Student: The target is a probable Fe(2+)-trafficking protein from Gammaproteobacteria.

Target sequence: MSKIFCKKYQTELDALNIAPVPGEKGQYIKDNYSAKAWSDWLDLQTMLINENQLDLSNKENRKWLNDQMEKYLNNSDYQKPSGYIPQ

Starting minibinder: GDEDEEDDAEEAAEMLQFFLNYLQSLMSKKGVDFKAKISKKDDGDKTEFIVEFKSDSERLKRIVKKFIKILEKEFGVKIRLIQ

Folding the sequences together gives this model.
């Protein structure tokens, strides 16, 4: 198990074993963010999908989710669902 | 290859990744894990995505297989599933 300096949490945490999405974006995430940061994002994404009833077949919804992901990972303003408790 | 074919394959892979991520979050809340990996393979005229999906749940394997078949038909692409 390898460690990586996680840009989101600004500390060394367990690295992702595989890129979490395909392509250059996936490699960038794997190189710069921890498994914990990605897992926390997936939990947030699920809440966003459910609260906003997002249809994932709609490209605009996927673009919006990707934008929220970038803001979340960079600790910028992102939409927080009801009951979301960040770690 | 044709830009339209590559764009369709990339979009199908993106939808599949969103689906798998959503499924992972839901299943982890139930204490059920699976392993999934999407990789890209460029072979001559076609971009092919390979999906490795490992789970002890036959139901999850069936759900993933059905979703992949829908994507193949909707986008006219080939997605190789390894379980």
């Amino acid at each position: 198990m390898s460690k990586i300096f996680c840009k989101k949490y600004q500390t060394e945490l367990d690295a992702l074993n595989i890129a979490p999405v395909p392509g250059e974006k996936g490699q960038y995430i794997k190189d710069n963010y921890s498994a914990k940061a990605w897992s926390d994002w997936l939990d947030l994404q699920t809440m966003l999908i459910n609260e906003n009833q997002l249809d994932l077949s709609n490209k605009e919804n996927r673009k919006w989710l990707n934008d929220q992901m970038e803001k979340y990972l960079n600790n910028s303003d992102y939409q927080k669902p009801s009951g979301y408790i960040p770690q | 290859g044709d830009e339209d074919e590559e764009d369709d394959a990339e979009e199908a892979a993106e939808m599949l990744q969103f689906f798998l991520n959503y499924l992972q979050s839901l299943m982890s809340k139930k204490g059920v894990d699976f392993k999934a990996k999407i990789s890209k393979k460029d072979d001559g005229d076609k971009t092919e995505f390979i999906v490795e999906f490992k789970s002890d749940s036959e139901r999850l394997k069936r759900i993933v297989k059905k979703f992949i078949k829908i994507l193949e038909k909707e986008f006219g692409v080939k997605i190789r599933l390894i379980q």

Tutor: Every structure and binding effect here is a model's prediction, not an experimental measurement.

Student: What does Met15→Glu/Tyr22→Val/Ser25→Tyr do to the binder?

Tutor: Predicted binding is reduced. In the starting binder's first helix, Met15 touches target Ser57 and Arg62, Tyr22 lies against target Thr46 and Ile49 and hydrogen-bonds to Asn50, and Ser25 bonds to target Asp43 and Thr46. Valine cannot match tyrosine's reach, but the variant has no reliable placement, so the cause is uncertain.

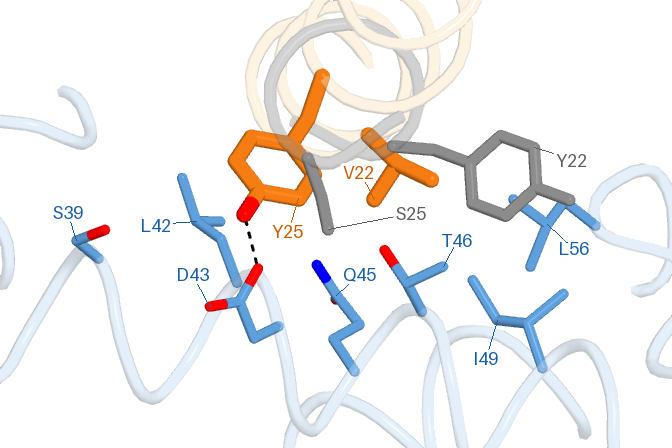
Ser25→Tyr and Tyr22→Val near target Asp43, Thr46 and Ile49, with old side chains gray, new ones orange and target residues blue. Dashes in these pictures mark polar contacts in a single prediction; some don't hold up in repeat predictions, and the text doesn't count them.

Student: And Glu14→Arg/Phe18→Tyr, in the same helix?

Tutor: This variant is much less likely to bind, by the model, and its position on the target is unresolved. Binder Glu14 forms a salt bridge with target Arg62, which an arginine might repel. Binder Phe18 sits among target Gln45, Leu56, Arg62, Leu65 and Asn66, where an added hydroxyl may fit poorly.

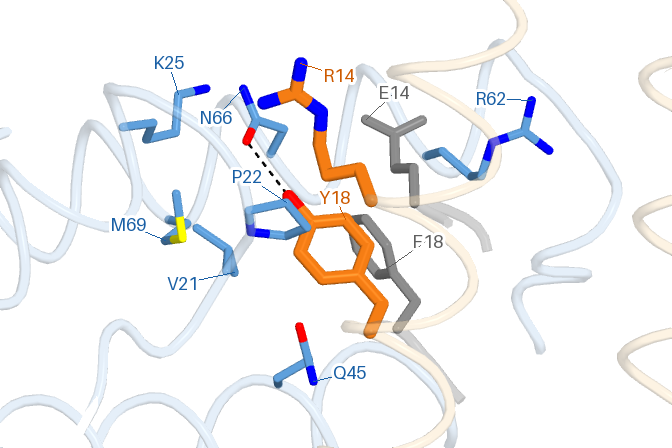
Phe18→Tyr and Glu14→Arg with target Gln45, Arg62 and Asn66.

Student: How about Met15→Ser/Phe18→Ala/Tyr22→Gln?

Tutor: It is predicted to be strongly deleterious, again without a dependable docking. Three large side chains along one face of the binder helix shrink or turn polar, probably removing much of the cover over target Ile49, Leu56 and Leu65.

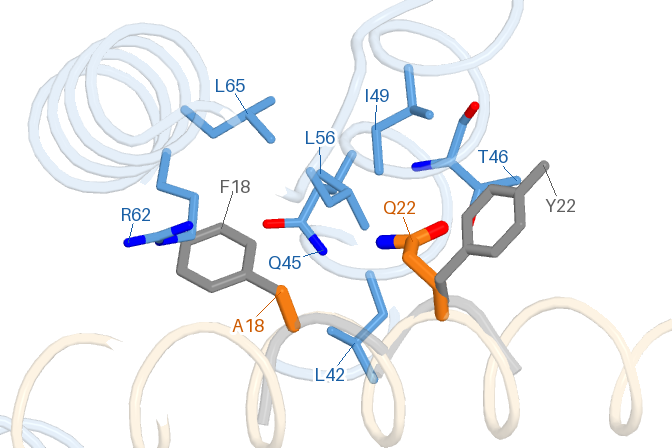
Tyr22→Gln and Phe18→Ala, overlaid on the parent's pose, with target Ile49, Leu56 and Leu65.

Student: What happens with Met15→Gly/Gln17→Phe/Asn21→Gln?

Tutor: Predicted binding is greatly improved, and this becomes the parent sequence. Binder Phe17 gives up glutamine's hydrogen bond to the target Pro20 backbone but offers a nonpolar ring to target Val21 and Pro22. The longer Gln21 keeps its contact with target Leu42 and adds a hydrogen bond to Gln45.

Binder Gly15 only grazes the target, yet Phe19 and Tyr22 now reach target Leu56, and Leu26 reaches Thr46. Removing methionine may let the helix settle differently, though no change is tested alone. In exchange, binder Phe18 loses target Gln45, and Ser25 loses Leu42 and Asp43.

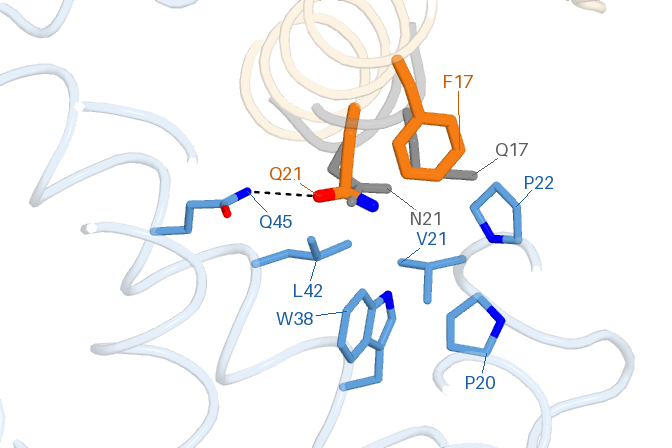
Asn21→Gln and Gln17→Phe with target Val21, Pro22, Leu42 and Gln45.

Student: On that parent, what about Phe18→Tyr/Lys29→Glu?

Tutor: The pair is predicted to destabilize the complex severely. Binder Lys29, farther along the first helix, forms a salt bridge with target Asp43; glutamate puts two negative charges together instead. Binder Tyr18 keeps target Arg62 and Leu65 but loses Leu56, and Glu74 loses its hydrogen bond to target Ser57. Both repulsion and poorer packing could contribute.

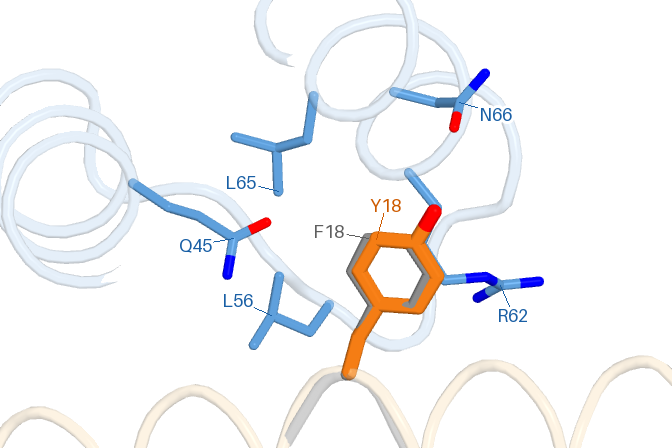
Phe18→Tyr with target Leu56, Arg62 and Leu65.

Student: And Ile70→Lys/Phe75→Tyr, in the binder's second helix?

Tutor: These changes are expected to enhance affinity, and both are carried forward. The old side chains merely brush target Ser57. Lys70 rests against it and forms a salt bridge with target Asp55, while Tyr75 hydrogen-bonds to the Ser57 backbone and to Arg62. This polar stretch of the target seems to reward a complementary charge and a hydroxyl.

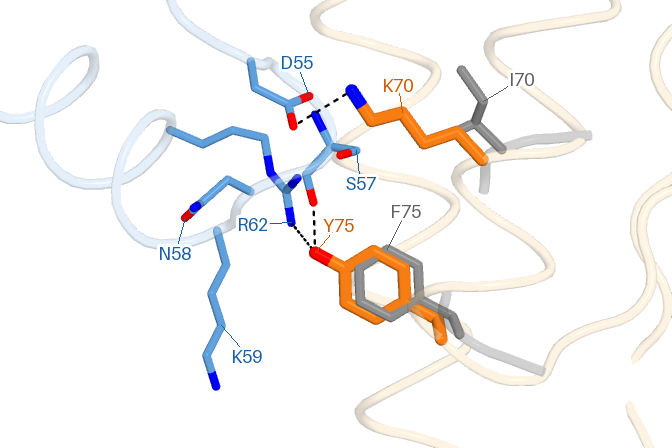
Phe75→Tyr and Ile70→Lys with target Asp55, Ser57 and Arg62.

Student: What does Phe17→His/Phe67→Leu do?

Tutor: Predicted binding is sharply reduced. The smaller, more polar His17 keeps target Pro22 but loses Val21. In the binder's second helix, Phe67 lies against target Leu56 and Ser57, whereas leucine makes no lasting contact. Binder Phe18 also loses Leu56, so both nonpolar patches appear less well covered.

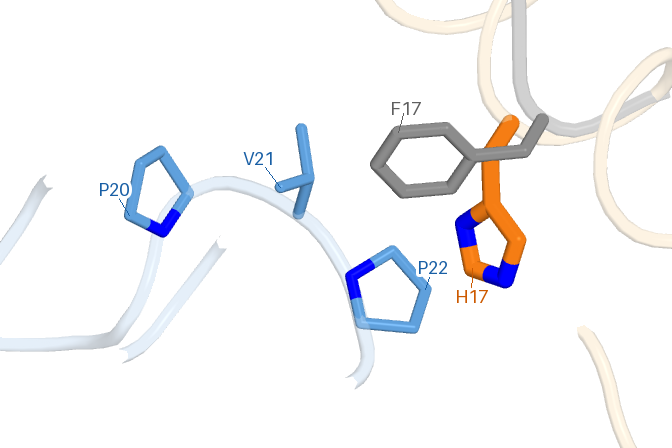
Phe17→His with target Pro20, Val21 and Pro22.

Student: How does Glu11→Lys/Gly15→Thr fare?

Tutor: It is expected to reduce affinity substantially. Early in the first helix, binder Glu11 touches target Lys59 and forms a salt bridge with Arg62; lysine loses both interactions. Thr15 gains contacts with target Leu56 and Ser57 and a hydrogen bond to Arg62, and binder Ser25 regains target Leu42 and Asp43. However, binder Phe19, Tyr22 and Phe67 all lose Leu56. Threonine may act as a wedge, gaining contacts at its neighbors' expense.

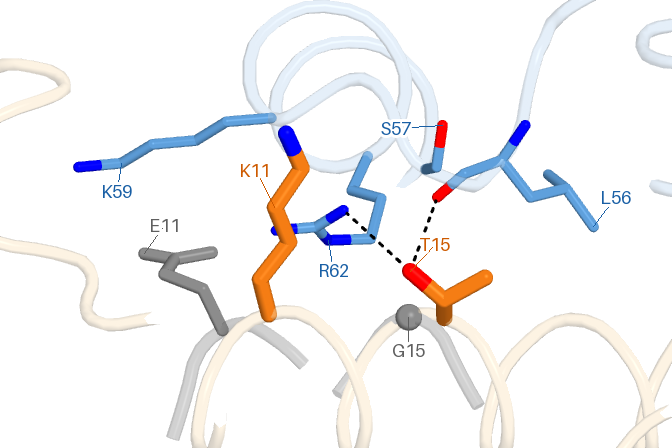
Gly15→Thr and Glu11→Lys with target Leu56, Ser57, Lys59 and Arg62.

Student: What about Phe17→Ile/Tyr22→Ala/Glu74→Leu?

Tutor: The model makes this variant far less likely to bind. Binder Ala22 scarcely reaches target Thr46, Ile49 and Leu56, and cannot hydrogen-bond to Asn50. Ile17 loses target Val21, while Leu74, in the second helix, touches target Ser57 without glutamate's hydrogen bond. Binder Gln21 also trades target Leu42 and Gln45 for the Pro20 backbone. Losing the tyrosine is plausibly a major cost.

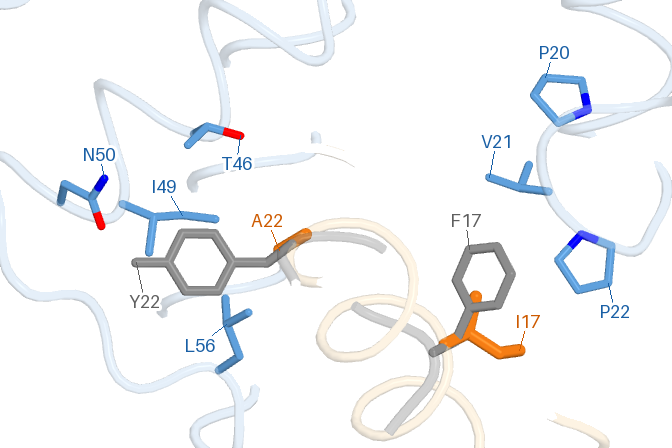
Tyr22→Ala and Phe17→Ile with target Val21, Pro22, Ile49 and Asn50.

Student: And Leu26→Met/Phe67→Leu?

Tutor: That combination is predicted to be highly deleterious. Binder Met26 touches target Thr46 as leucine does, but Leu67 again falls short of target Leu56 and Ser57, and binder Glu74 loosens against Ser57. Both Leu67 variants do badly, suggesting that the ring's reach matters.

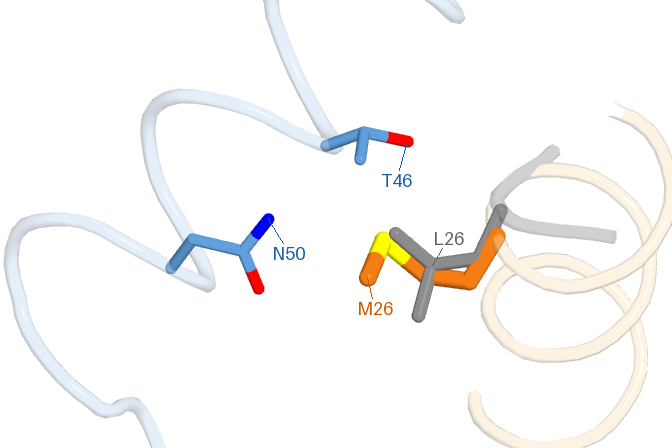
Leu26→Met with target Thr46 and Asn50.

Student: What comes of Glu11→Gly/Gln21→Ala/Ser25→Lys/Glu74→His?

Tutor: Predicted binding is reduced. Binder Lys25 trades serine's hydrogen bond to target Thr46 for bonds to Ser39, contact with Leu42 and a salt bridge with Asp43. Those gains apparently cannot offset the rest: Gly11 keeps only a backbone hydrogen bond with target Arg62, Ala21 loses target Gln45 and hardly meets Leu42, and His74 no longer bonds to target Ser57.

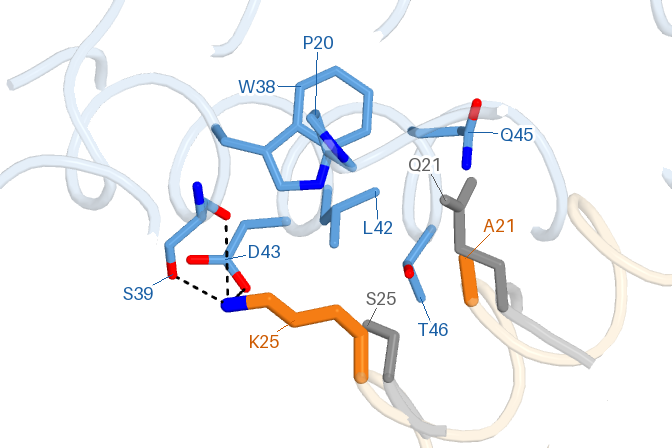
Ser25→Lys and Gln21→Ala with target Ser39, Leu42, Asp43 and Gln45.

Student: How about Tyr22→Met/Ser25→Phe/Lys70→Ser?

Tutor: The model predicts a greatly destabilized complex. Binder Met22 keeps none of tyrosine's contacts steadily, so a flexible nonpolar chain seems a poor substitute. Phe25 leans on target Leu42 and Asp43 but cannot hydrogen-bond to Thr46. Ser70 gives up the salt bridge with target Asp55, and binder Glu14 loses its own with Arg62.

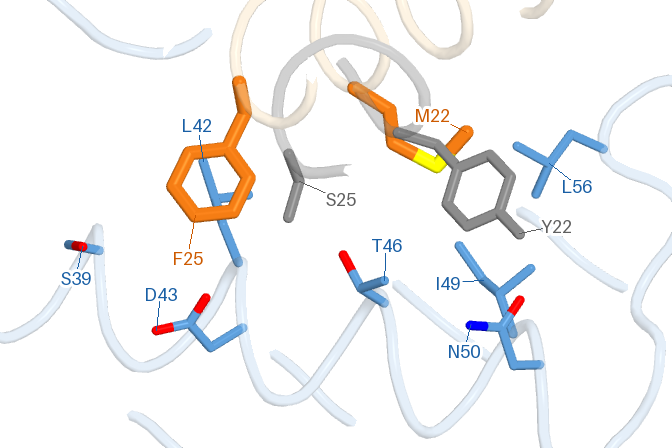
Tyr22→Met and Ser25→Phe with target Leu42, Asp43, Thr46 and Ile49.

Student: And Tyr22→Ile/Leu26→His/Lys70→Tyr/Tyr75→Leu?

Tutor: Expected affinity falls steeply. No trustworthy arrangement emerges, so the new contacts are unknown. The changes remove the groups that bond to target Asn50, Asp55 and the Ser57 backbone, and put a polar ring where leucine meets target Thr46, probably weakening the hold of both binder helices.

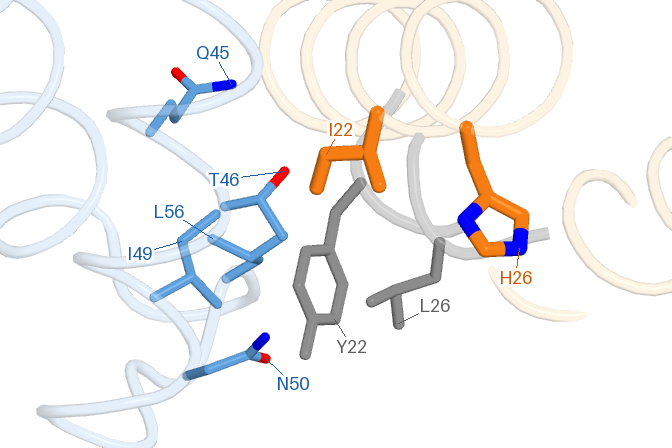
Tyr22→Ile and Leu26→His with target Thr46, Ile49 and Asn50.

Student: What does Phe18→Leu/Gln21→Ser do?

Tutor: It is predicted to be deleterious. Binder Leu18 keeps target Leu56 and Arg62 but loses Leu65, while Ser21 appears too short to hold target Leu42 or Gln45. Binder Glu14 also loses target Arg62, and Leu26 loses Thr46. This variant alone cannot separate the two changes.

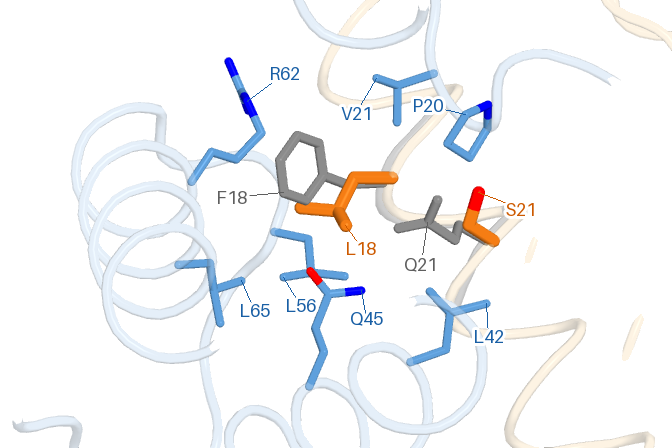
Phe18→Leu and Gln21→Ser with target Leu42, Gln45, Leu56 and Leu65.

Student: What about Leu26→Phe/Leu71→Ile/Glu74→Arg?

Tutor: Predicted binding is essentially unchanged, and the parent sequence stays. Binder Phe26 still touches target Thr46, and Ile71, in the second helix, still touches target Ser57. Arg74 adds a salt bridge with target Asp55, a bond to the Ser57 backbone and contact with Asn58. These extra contacts do not explain the flat result, though binder Lys70 already supplies Asp55 with a partner.

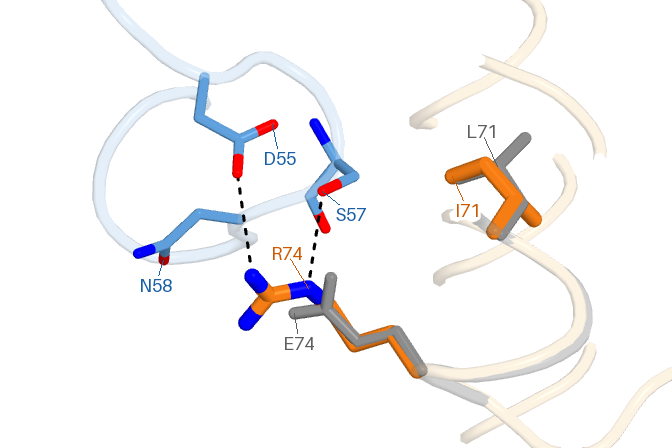
Glu74→Arg and Leu71→Ile with target Asp55, Ser57 and Asn58.

Student: And Gly1→Ser/Phe18→Leu/Ser25→Asn/Glu74→Val?

Tutor: This variant is more likely to bind, by the model, and becomes the parent sequence. Where binder Ser25 bonds only to target Thr46, asparagine's amide also bonds to Asp43 and the Leu42 backbone, and the residue nestles against Leu42. That plausibly drives the gain, though it is not isolated. Binder Ser1, at the chain's tip, makes no persistent contact, like glycine, and Val74 only skims target Ser57.

Binder Leu18 again loses target Leu65, with the same losses at Glu14 and Leu26 as before. Since this variant keeps Gln21, the earlier setback with Leu18 may owe more to Ser21.

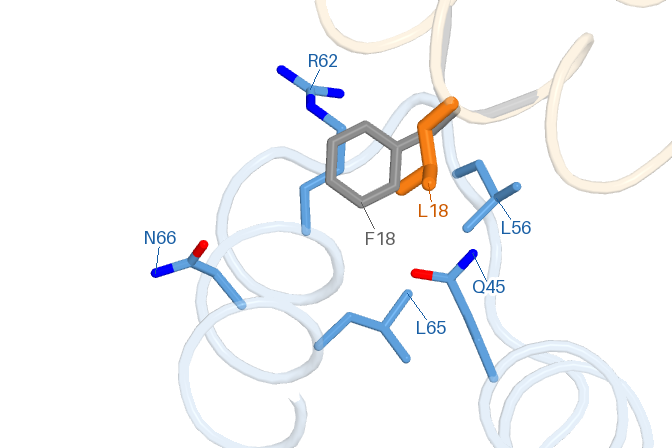
Phe18→Leu with target Leu56, Arg62 and Leu65.

Student: Which design is best overall?

Tutor: That last variant, which has a confidently modelled interface and predicted binding far better than the start. It carries Gly1→Ser/Met15→Gly/Gln17→Phe/Phe18→Leu/Asn21→Gln/Ser25→Asn/Ile70→Lys/Glu74→Val/Phe75→Tyr.

Final sequence: SDEDEEDDAEEAAEGLFLFLQYLQNLMSKKGVDFKAKISKKDDGDKTEFIVEFKSDSERLKRIVKKFIKKLEKVYGVKIRLIQ

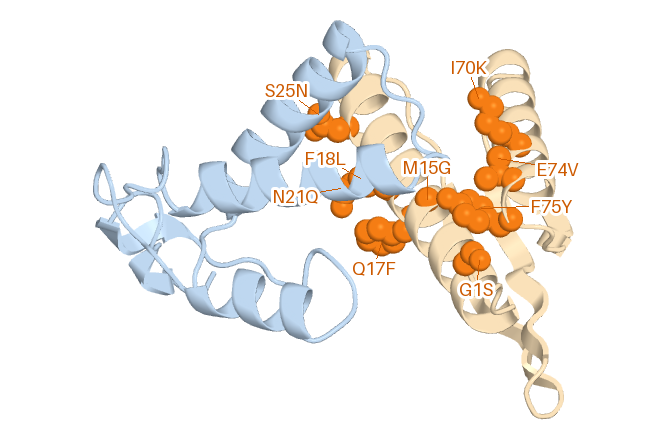
The whole final complex, with the target pale blue, the binder pale orange and side chains that differ from the start as orange spheres.

Student: So what does this target want from a binder?

Tutor: The predictions favor nonpolar cover for target Leu56, supplied by binder Phe19, Tyr22, Phe67 and leucine or phenylalanine at 18, with glycine at 15 apparently leaving room. Binder Phe17 covers target Val21 and Pro22, and Tyr22 also spans target Thr46 and Ile49 while bonding to Asn50.

Around these, they favor matched polar groups: binder Gln21 for target Gln45, Asn25 for Asp43 and Thr46, and Tyr75 for Ser57 and Arg62. Charges should be complementary, with binder Glu11 facing target Arg62, Lys29 facing Asp43 and Lys70 facing Asp55. Binder positions 26, 71 and 74 look more tolerant.

Although changes always come in groups, the predictions argue against replacing binder Tyr22, shrinking Phe17, Gln21 or Phe67, putting tyrosine at 18, reversing those charges, or adding contacts that displace the cover on target Leu56.